# Shaping a minibinder against a bacterial DUF3105 protein

The target was a bacterial DUF3105 domain-containing protein, with this sequence: MKKFLWPTIIIAAVIGAWFWFSRGSENLHFDTIADQGADHVNDIAGVNYNSNPPTSGPHFPVWAKRGAYTQVLSDGYLIHSLEHGYVVISYNCDRLSAGRFIPAVFAHEGEDIATSSASPDLYHLTFTPPAGMSWLTPENPPDKVVDLPERFASAPCQALVDQLTPLLNSYQRLIIVPRPELDVAIALTAWGKIDKMDSFDEARIKAFASSFHNAGPEKTTE

The starting design was a 64-residue minibinder: MSPIEERGRQGFDFMMRVLREFGFPLTEEHVRELEAIHEEKNRTGDRMKAAADLAAVLFRAAAQ

Predicted complex (target, then binder):
Amino acid sequence: MKKFLWPTIIIAAVIGAWFWFSRGSENLHFDTIADQGADHVNDIAGVNYNSNPPTSGPHFPVWAKRGAYTQVLSDGYLIHSLEHGYVVISYNCDRLSAGRFIPAVFAHEGEDIATSSASPDLYHLTFTPPAGMSWLTPENPPDKVVDLPERFASAPCQALVDQLTPLLNSYQRLIIVPRPELDVAIALTAWGKIDKMDSFDEARIKAFASSFHNAGPEKTTE
Amino acid sequence: MSPIEERGRQGFDFMMRVLREFGFPLTEEHVRELEAIHEEKNRTGDRMKAAADLAAVLFRAAAQ
């Protein structure tokens, strides 16, 4: 009896320990995107980024600091923040499942899919800030060039922003930004890393942020 | 490597050290299978499947 139970006890113990140490693995989801470089440029209109949102590539010498923004930001600012080890949470309230009792007609509306695949004009026409500025904040953003779609003022959208905003208490290098024409409700980006989801998932977002926060190619104090 | 992945690797290394300390008859093939199961868990996040697969390898090894 003891000889038979002894190996079983050891196997159960080591698998139990391994299982405990592996906790949280089920929440981490991401794809790795090929690095497109880190050149500073003043105009990104002609750049072909390899993901939406971009996770690397040419970007502005000016970057966006942490916070929840209430306007569209050019990818030029956001990619620079990724280089500094930021995690960017982009949301599109036109893709929220809050209208789930409305038929899934957006999935059949090819127009939304076609416009969401690139949206480069919207994200690439934001004016460069004046020379000498090194960073933006939600309180001192660039000039607004486009109004957000009507759904972004809706109660479901505000509820999403209210769920996302407390994450700023957990992660210093975090941006929350609206992204009309994003192909999903929520996209997470870090330098070379992306995850996309259809609804708020706190554990999944925290796993991504904890894994990639401060993991950018440029090590900065800010 | 993420903190989640790093902690999981520490757990795997601990498991392997204990098995060796207690003289489990692990062949090189068993070790490769255990490593592959751990890495698949990293890719899929499926701890329950990985735990079952690890157990199957270890019980086969113990039965030899």
């Amino acid at each position: 009896m003891k000889k038979f139970l002894w190996p079983t006890i050891i196997i159960a113990a080591v698998i139990g320990a391994w299982f405990w140490f592996s906790r949280g693995s089920e929440n981490l989801h991401f794809d790795t995107i090929a690095d497109q470089g880190a050149d500073h440029v003043n105009d990104i209109a002609g750049v072909n980024y390899n993901s939406n949102p971009p996770t690397s590539g040419p970007h502005f010498p000016v970057w966006a600091k942490r916070g929840a923004y209430t306007q569209v930001l050019s990818d030029g600012y956001l990619i620079h923040s990724l280089e500094h080890g930021y995690v960017v949470i982009s949301y599109n309230c036109d893709r929220l499942s809050a209208g789930r009792f409305i038929p899934a007609v957006f999935a059949h509306e090819g127009e939304d899919i076609a416009t969401s695949s690139a949206s480069p004009d919207l994200y690439h026409l934001t004016f460069t800030p004046p020379a000498g500025m090194s960073w933006l904040t939600p309180e001192n953003p660039p000039d607004k060039v486009v109004d957000l779609p009507e759904r972004f003022a809706s109660a479901p959208c505000q509820a999403l922003v209210d769920q996302l905003t407390p994450l700023l208490n957990s992660y210093q290098r975090l941006i929350i930004v609206p992204r009309p024409e994003l192909d999903v409700a929520i996209a997470l980006t870090a330098w070379g890393k992306i995850d996309k989801m259809d609804s708020f998932d706190e554990a999944r977002i925290k796993a991504f942020a904890s894994s990639f926060h401060n993991a950018g190619p440029e090590k900065t104090t800010e | 490597m993420s903190p989640i992945e790093e902690r999981g690797r520490q757990g795997f290394d601990f498991m392997m050290r204990v098995l060796r300390e207690f003289g489990f008859p692990l062949t090189e093939e068993h070790v490769r299978e255990l490593e592959a199961i751990h890495e698949e868990k990293n890719r899929t996040g499926d701890r329950m499947k990985a735990a079952a697969d690890l157990a199957a390898v270890l019980f086969r090894a113990a039965a030899q």

The site centered on a greasy helix near the target's N-terminus, bearing Ile10, Ile11, Val14, Ile15, Trp18, Phe19 and Phe21. It continued into the following loop and across to a patch around the target's Ser211. The binder met this surface with three helices. Every structure and binding outcome here was computed, and none was measured.

## Ile4 to Tyr

We begin at the start of the binder's first helix, where changing Ile4 to Tyr was predicted to strengthen binding. Isoleucine had rested against the target's Gly24 and Ala207. Tyrosine instead lay among the target's Leu28, Phe30, Ser211 and Phe212, and its backbone formed a hydrogen bond with that of Ser211. The binder's Ser2 and Pro3 settled against the same patch. A broad aromatic ring probably suited these hydrophobic neighbors better than a short, branched side chain. This variant became the best design so far.

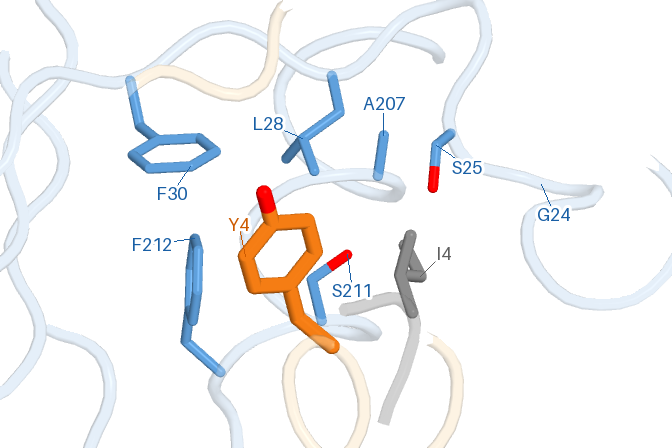
Ile4 to Tyr near the target's Leu28, Phe30, Ser211 and Phe212, with the old side chain in gray, the new one in orange and target residues in blue. Dashes in these pictures mark polar contacts in a single prediction; the text counts only contacts that most of the models share.

## Met1 to Leu

Substituting Met1 to Leu, at the binder's N-terminal tip, gave a predicted loss. Methionine had made no lasting contact with the target, and leucine only grazed the target's Lys219. So small a difference did not explain the result. Met1 stayed.

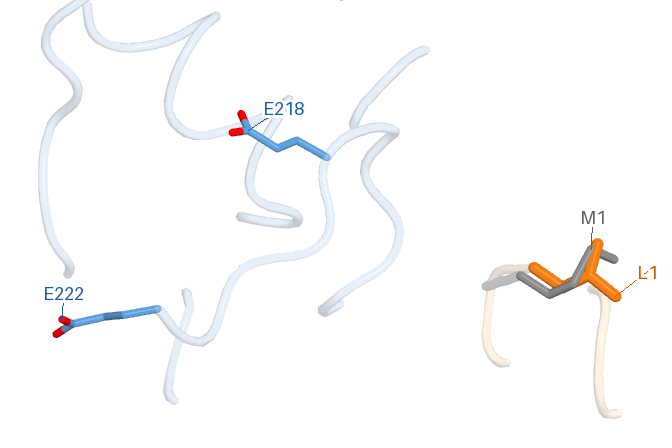
Met1 to Leu, with the target's Glu218 and Glu222.

## Phe22 to Glu

With Phe22 to Glu, at the end of the binder's first helix, the variant outperformed the best design so far in silico. Phenylalanine had leaned on the target's Trp6 and Ile10, while glutamate kept only Ile10. Why would giving up an aromatic contact help? Perhaps a charged side chain suited a partly exposed rim, but the contacts offered no clear answer. Glu22 was carried forward alongside Tyr4.

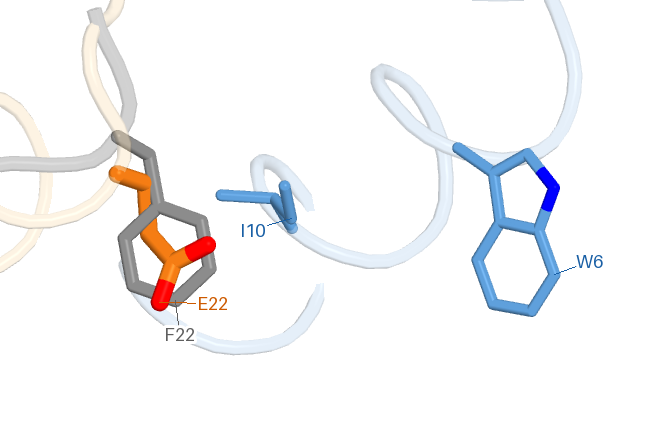
Phe22 to Glu, beside the target's Trp6 and Ile10.

## Ala50 to Leu

In the binder's third helix, Ala50 to Leu was predicted to bind worse. Both side chains touched the target's Trp18. A few contacts appeared elsewhere, but the binder's Val18 came away from the target's Val14. Alanine already reached the tryptophan, so the extra bulk may simply have disturbed the fit between the helices. Alanine was retained.

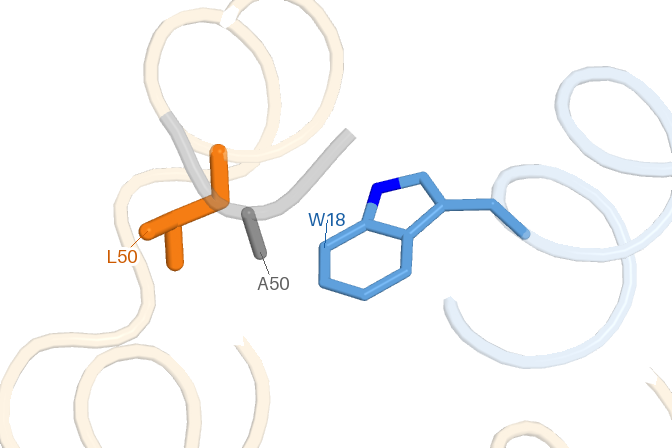
Ala50 to Leu, next to the target's Trp18.

## Tyr4 to Ile

The substitution Tyr4 to Ile, which restored the original residue while keeping Glu22, ranked far lower. Isoleucine touched the target's Gly24, Leu28 and Ala207, but gave up Phe30, Phe212 and the backbone hydrogen bond to Ser211. The binder shifted, and its Arg43 parted from the target's Thr32. Seen now in both directions, the comparison suggested that the ring helped set the position of the whole binder. Tyr4 remained.

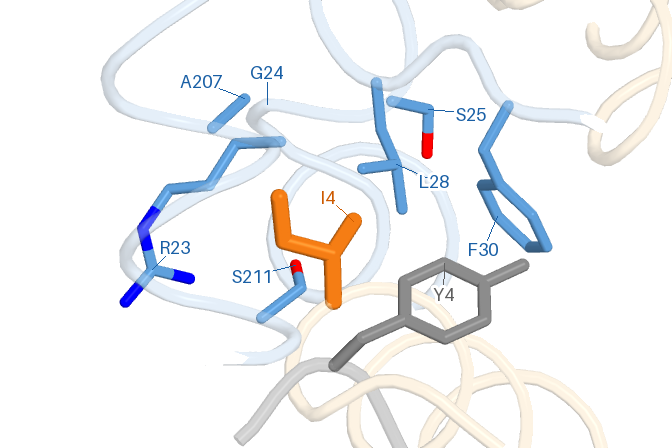
Tyr4 to Ile, among target residues including Gly24, Leu28, Phe30, Ala207 and Ser211.

## Arg43 to Ile

A large predicted loss followed Arg43 to Ile, in the binder's second helix. Arginine had lain against the target's Thr32 and hydrogen-bonded to it through its own backbone. Isoleucine made no lasting contact, and as the binder moved, its Tyr4 left the target's Leu28. The shorter, branched residue may have lacked the reach or the local geometry to meet that strand of the target. Arginine was kept.

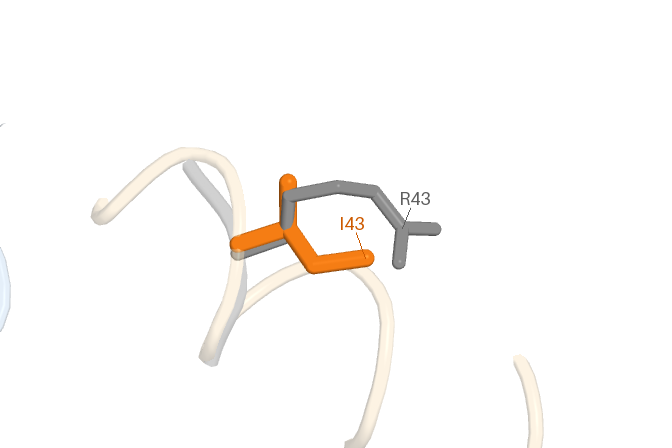
Arg43 to Ile, with the old binder overlaid on the new pose and no target residue near enough to draw.

## Arg47 to Lys

Arg47 to Lys, in the binder's third helix, was predicted to weaken binding sharply. Arginine had stretched along the target's Trp18, Phe19 and Ser25, hydrogen-bonding to both the backbone and side chain of Ser22. Lysine kept the aromatic contacts and the bond to that backbone, but traded the bond to the Ser22 side chain for one to Ser25. Since the charge was unchanged, the likely difference lay in arginine's flat guanidinium group, which can donate hydrogen bonds in several directions. Arg47 stayed in place.

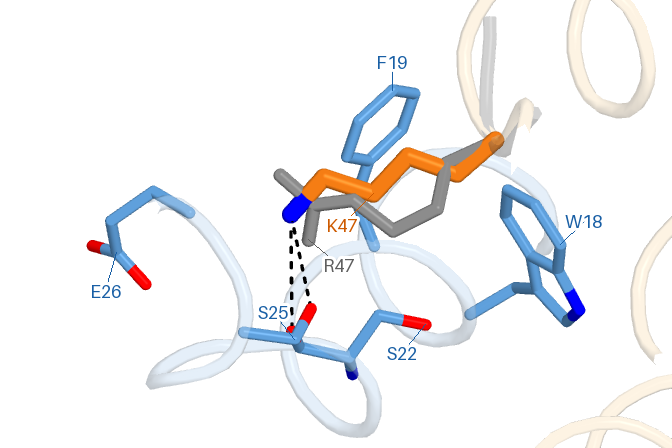
Arg47 to Lys, with the target's Trp18, Phe19, Ser22, Ser25 and Glu26.

## Gly23 to Asp

Changing Gly23 to Asp, in the loop after the binder's first helix, left predicted binding about the same. Glycine had brushed the target's Lys2, and aspartate brushed Trp6 instead, forming no salt bridge. This position seemed peripheral enough to tolerate a charge. With no advantage to the substitution, glycine remained.

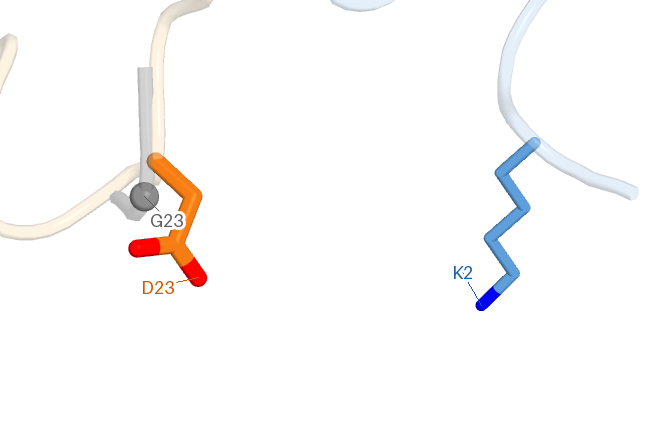
Gly23 to Asp, near the target's Lys2.

## Ala51 to Asp

Back in the third helix, Ala51 to Asp underperformed by a wide margin in silico. Alanine had sat against the target's Phe19, whereas aspartate made only glancing contact with Trp18. The binder's Met48 also lost Phe19, and its Arg47 lost a hydrogen bond to the target's Ser22. A carboxylate is costly to pull out of water, and these aromatic rings probably offered it little in return. The design kept Ala51.

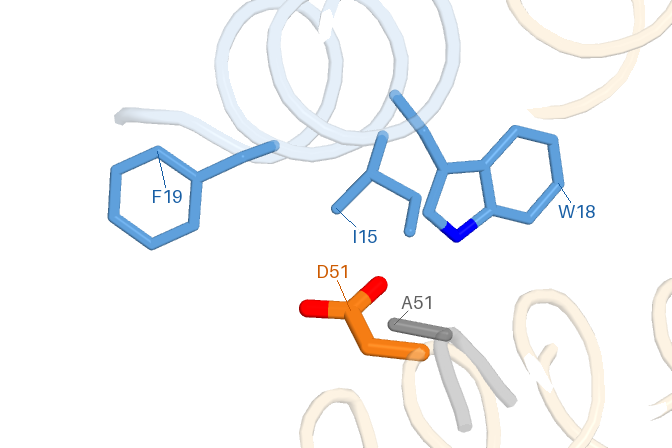
Ala51 to Asp, facing the target's Ile15, Trp18 and Phe19.

## Phe12 to Met

The variant with Phe12 to Met, in the binder's first helix, was predicted to bind much worse. Phenylalanine had scarcely reached the target's Trp18, and methionine actually made fuller contact with it. But the binder shifted, and its Tyr4 lost the target's Phe30, Phe212 and the backbone bond to Ser211. The rigid ring may have supported the binder's own shape, so that a local contact came at the expense of a distant one. Phe12 was retained.

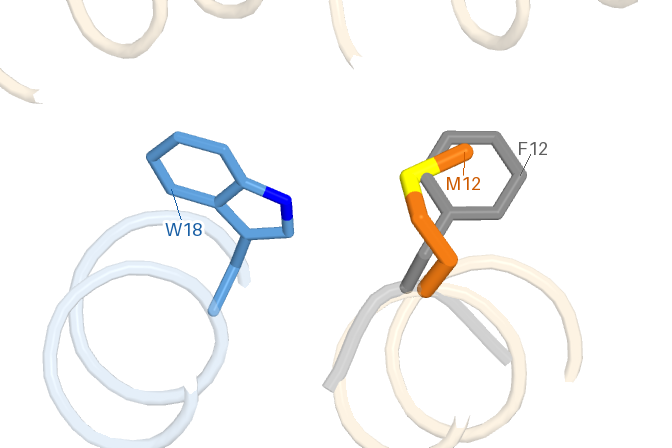
Phe12 to Met beside the target's Trp18, with the old binder superimposed on the new pose.

## Leu19 to Ala

Further along that helix, Leu19 to Ala ranked far below the best design so far. Leucine had nestled against the target's Val14, which alanine could not reach. The binder again moved, drawing its Tyr4 away from the target's Phe30 and toward Gly24 and Ala207. Trimming the side chain probably left a gap in the hydrophobic seam between the proteins. Leucine stayed.

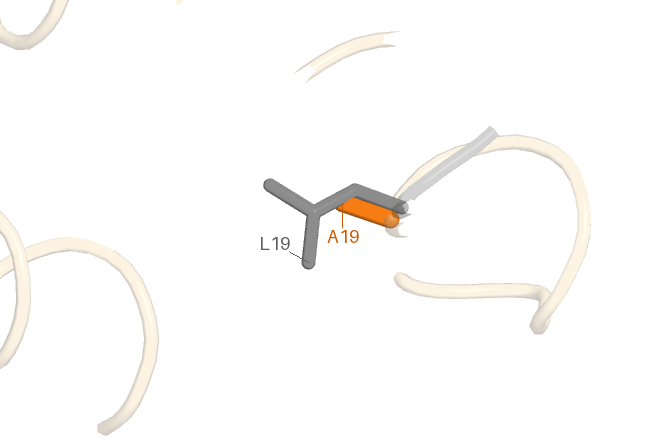
Leu19 to Ala, with the old binder laid over the new pose and no target residue close enough to show.

## Arg7 to Leu

Arg7 to Leu, early in the binder's first helix, brought a steep predicted loss. Arginine had lightly touched the target's Phe21, Arg23, Ser25 and Ser211. Leucine settled onto Phe21, but the pose changed, and the binder's Tyr4 lost the target's Phe30 and its backbone bond to Ser211. A long, polar side chain may have suited this mixed surface, while a greasy one drew the helix toward the phenylalanine. Arg7 was kept.

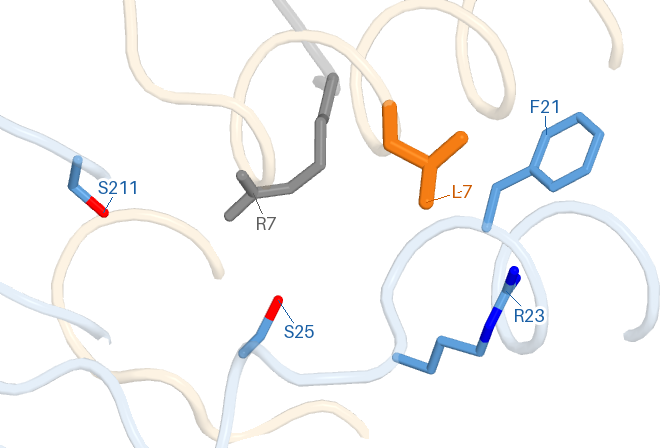
Arg7 to Leu, with the target's Phe21, Arg23, Ser25 and Ser211.

## Thr44 to Val

At the end of the binder's second helix, Thr44 to Val was predicted to weaken binding greatly. Threonine had only skimmed the target's Phe30, and valine had no lasting contact. The binder nevertheless shifted, and its Tyr4 lost Phe30 too. These side chains are nearly the same shape, so the hydroxyl may have helped organize the binder locally, though the target contacts could not establish that. Threonine remained.

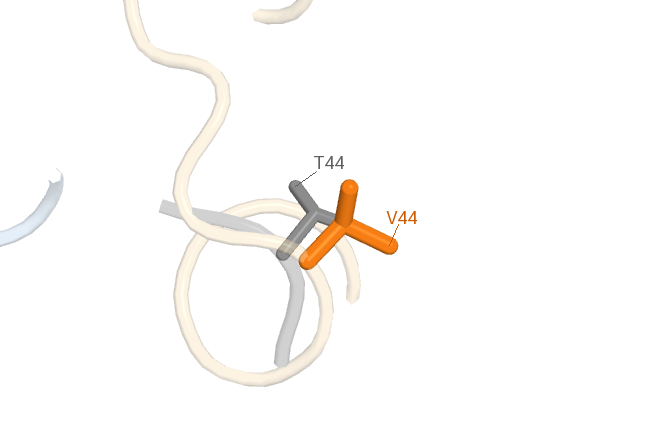
Thr44 to Val, with the old binder overlaid on the new pose and no target residue within drawing range.

## Leu54 to Val

Substituting Leu54 to Val, in the binder's third helix, ranked much lower. Leucine had spanned the target's Ile15 and Trp18, while valine reached only the tryptophan. Valine is still hydrophobic, but it is shorter and less comfortable in a helix, and either property could have contributed. Leu54 stayed.

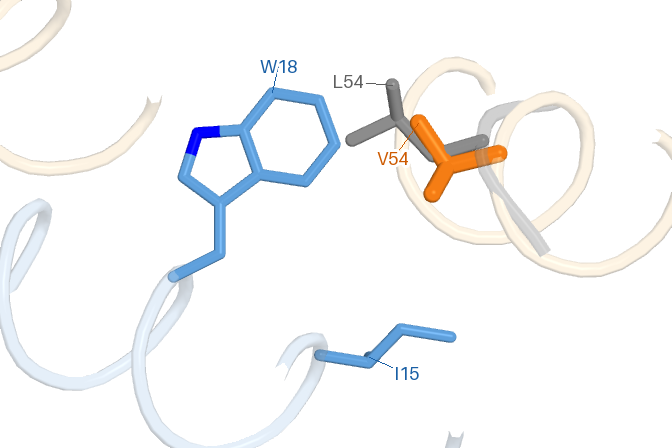
Leu54 to Val, against the target's Ile15 and Trp18.

## Ser2 to Tyr

Near the binder's N-terminus, Ser2 to Tyr was predicted to bind far worse. Serine had tucked against the target's Phe212, but tyrosine found no steady partner. The binder moved, and its Tyr4 lost the target's Phe30 and Ser211. There was probably too little room for another large ring in the original arrangement. Serine was retained.

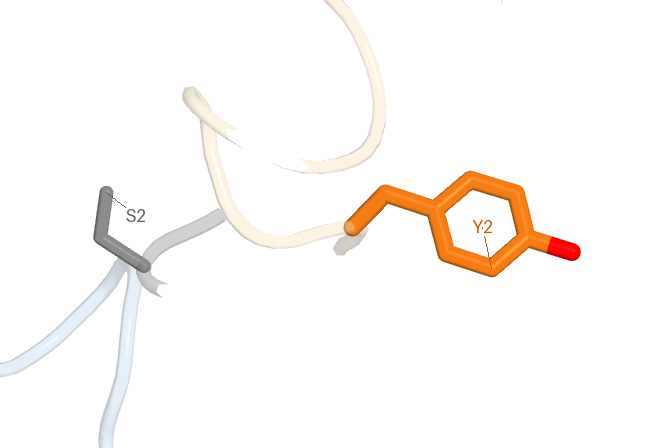
Ser2 to Tyr, with the old binder superimposed on the new pose and no target residue near enough to appear.

## Leu54 to Glu

Leu54 to Glu, in the third helix, produced a large predicted loss. Glutamate held neither of leucine's partners, the target's Ile15 and Trp18. In the shifted pose, the binder's Glu5 gained a salt bridge with the target's Lys193, but its Tyr4 lost the backbone bond to Ser211. Taken with valine, this suggested that position 54 needed both reach and hydrophobic character. Leucine was kept.

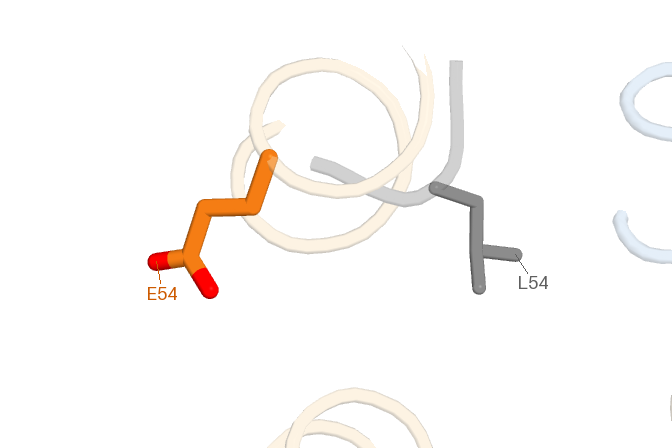
Leu54 to Glu, with the old binder laid over the new pose and no target residue close enough to draw.

## The resulting design and what the target wants

The best design overall carried Ile4 to Tyr and Phe22 to Glu. It was predicted to bind far better than the start, with a confidently modeled interface.

Its sequence was: MSPYEERGRQGFDFMMRVLREEGFPLTEEHVRELEAIHEEKNRTGDRMKAAADLAAVLFRAAAQ

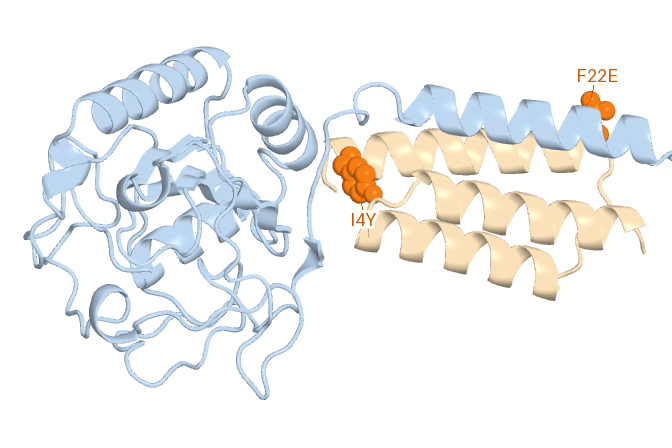
The whole final complex, with the target in pale blue, the binder in pale orange and the side chains that differ from the start as orange spheres.

So what did the predictions favor? Along the target's N-terminal helix, they favored a closely fitted hydrophobic face. The binder's Leu19 met the target's Val14, its Leu54 spanned Ile15 and Trp18, and its small Ala50 and Ala51 sat against Trp18 and Phe19. The binder's Phe14, Met15, Val18, Phe24, Met48, Leu58 and Phe59 extended that face, though they were never varied. At the rim, position 22 did better with glutamate than phenylalanine.

Away from that helix, the predictions favored an aromatic tyrosine at binder position 4, set among the target's Leu28, Phe30 and Phe212, with a small serine at position 2. They preferred arginine at binder position 47, for hydrogen bonding to the target's Ser22, and at position 43, beside its Thr32. The binder's Arg7, Phe12 and Thr44 appeared worth keeping despite their light contacts.

The changes to avoid, by these predictions, were negative charge at binder positions 51 and 54, shorter side chains at 19 and 54, extra bulk at 2 and 50, and anything that pulled Tyr4 from its patch on the target.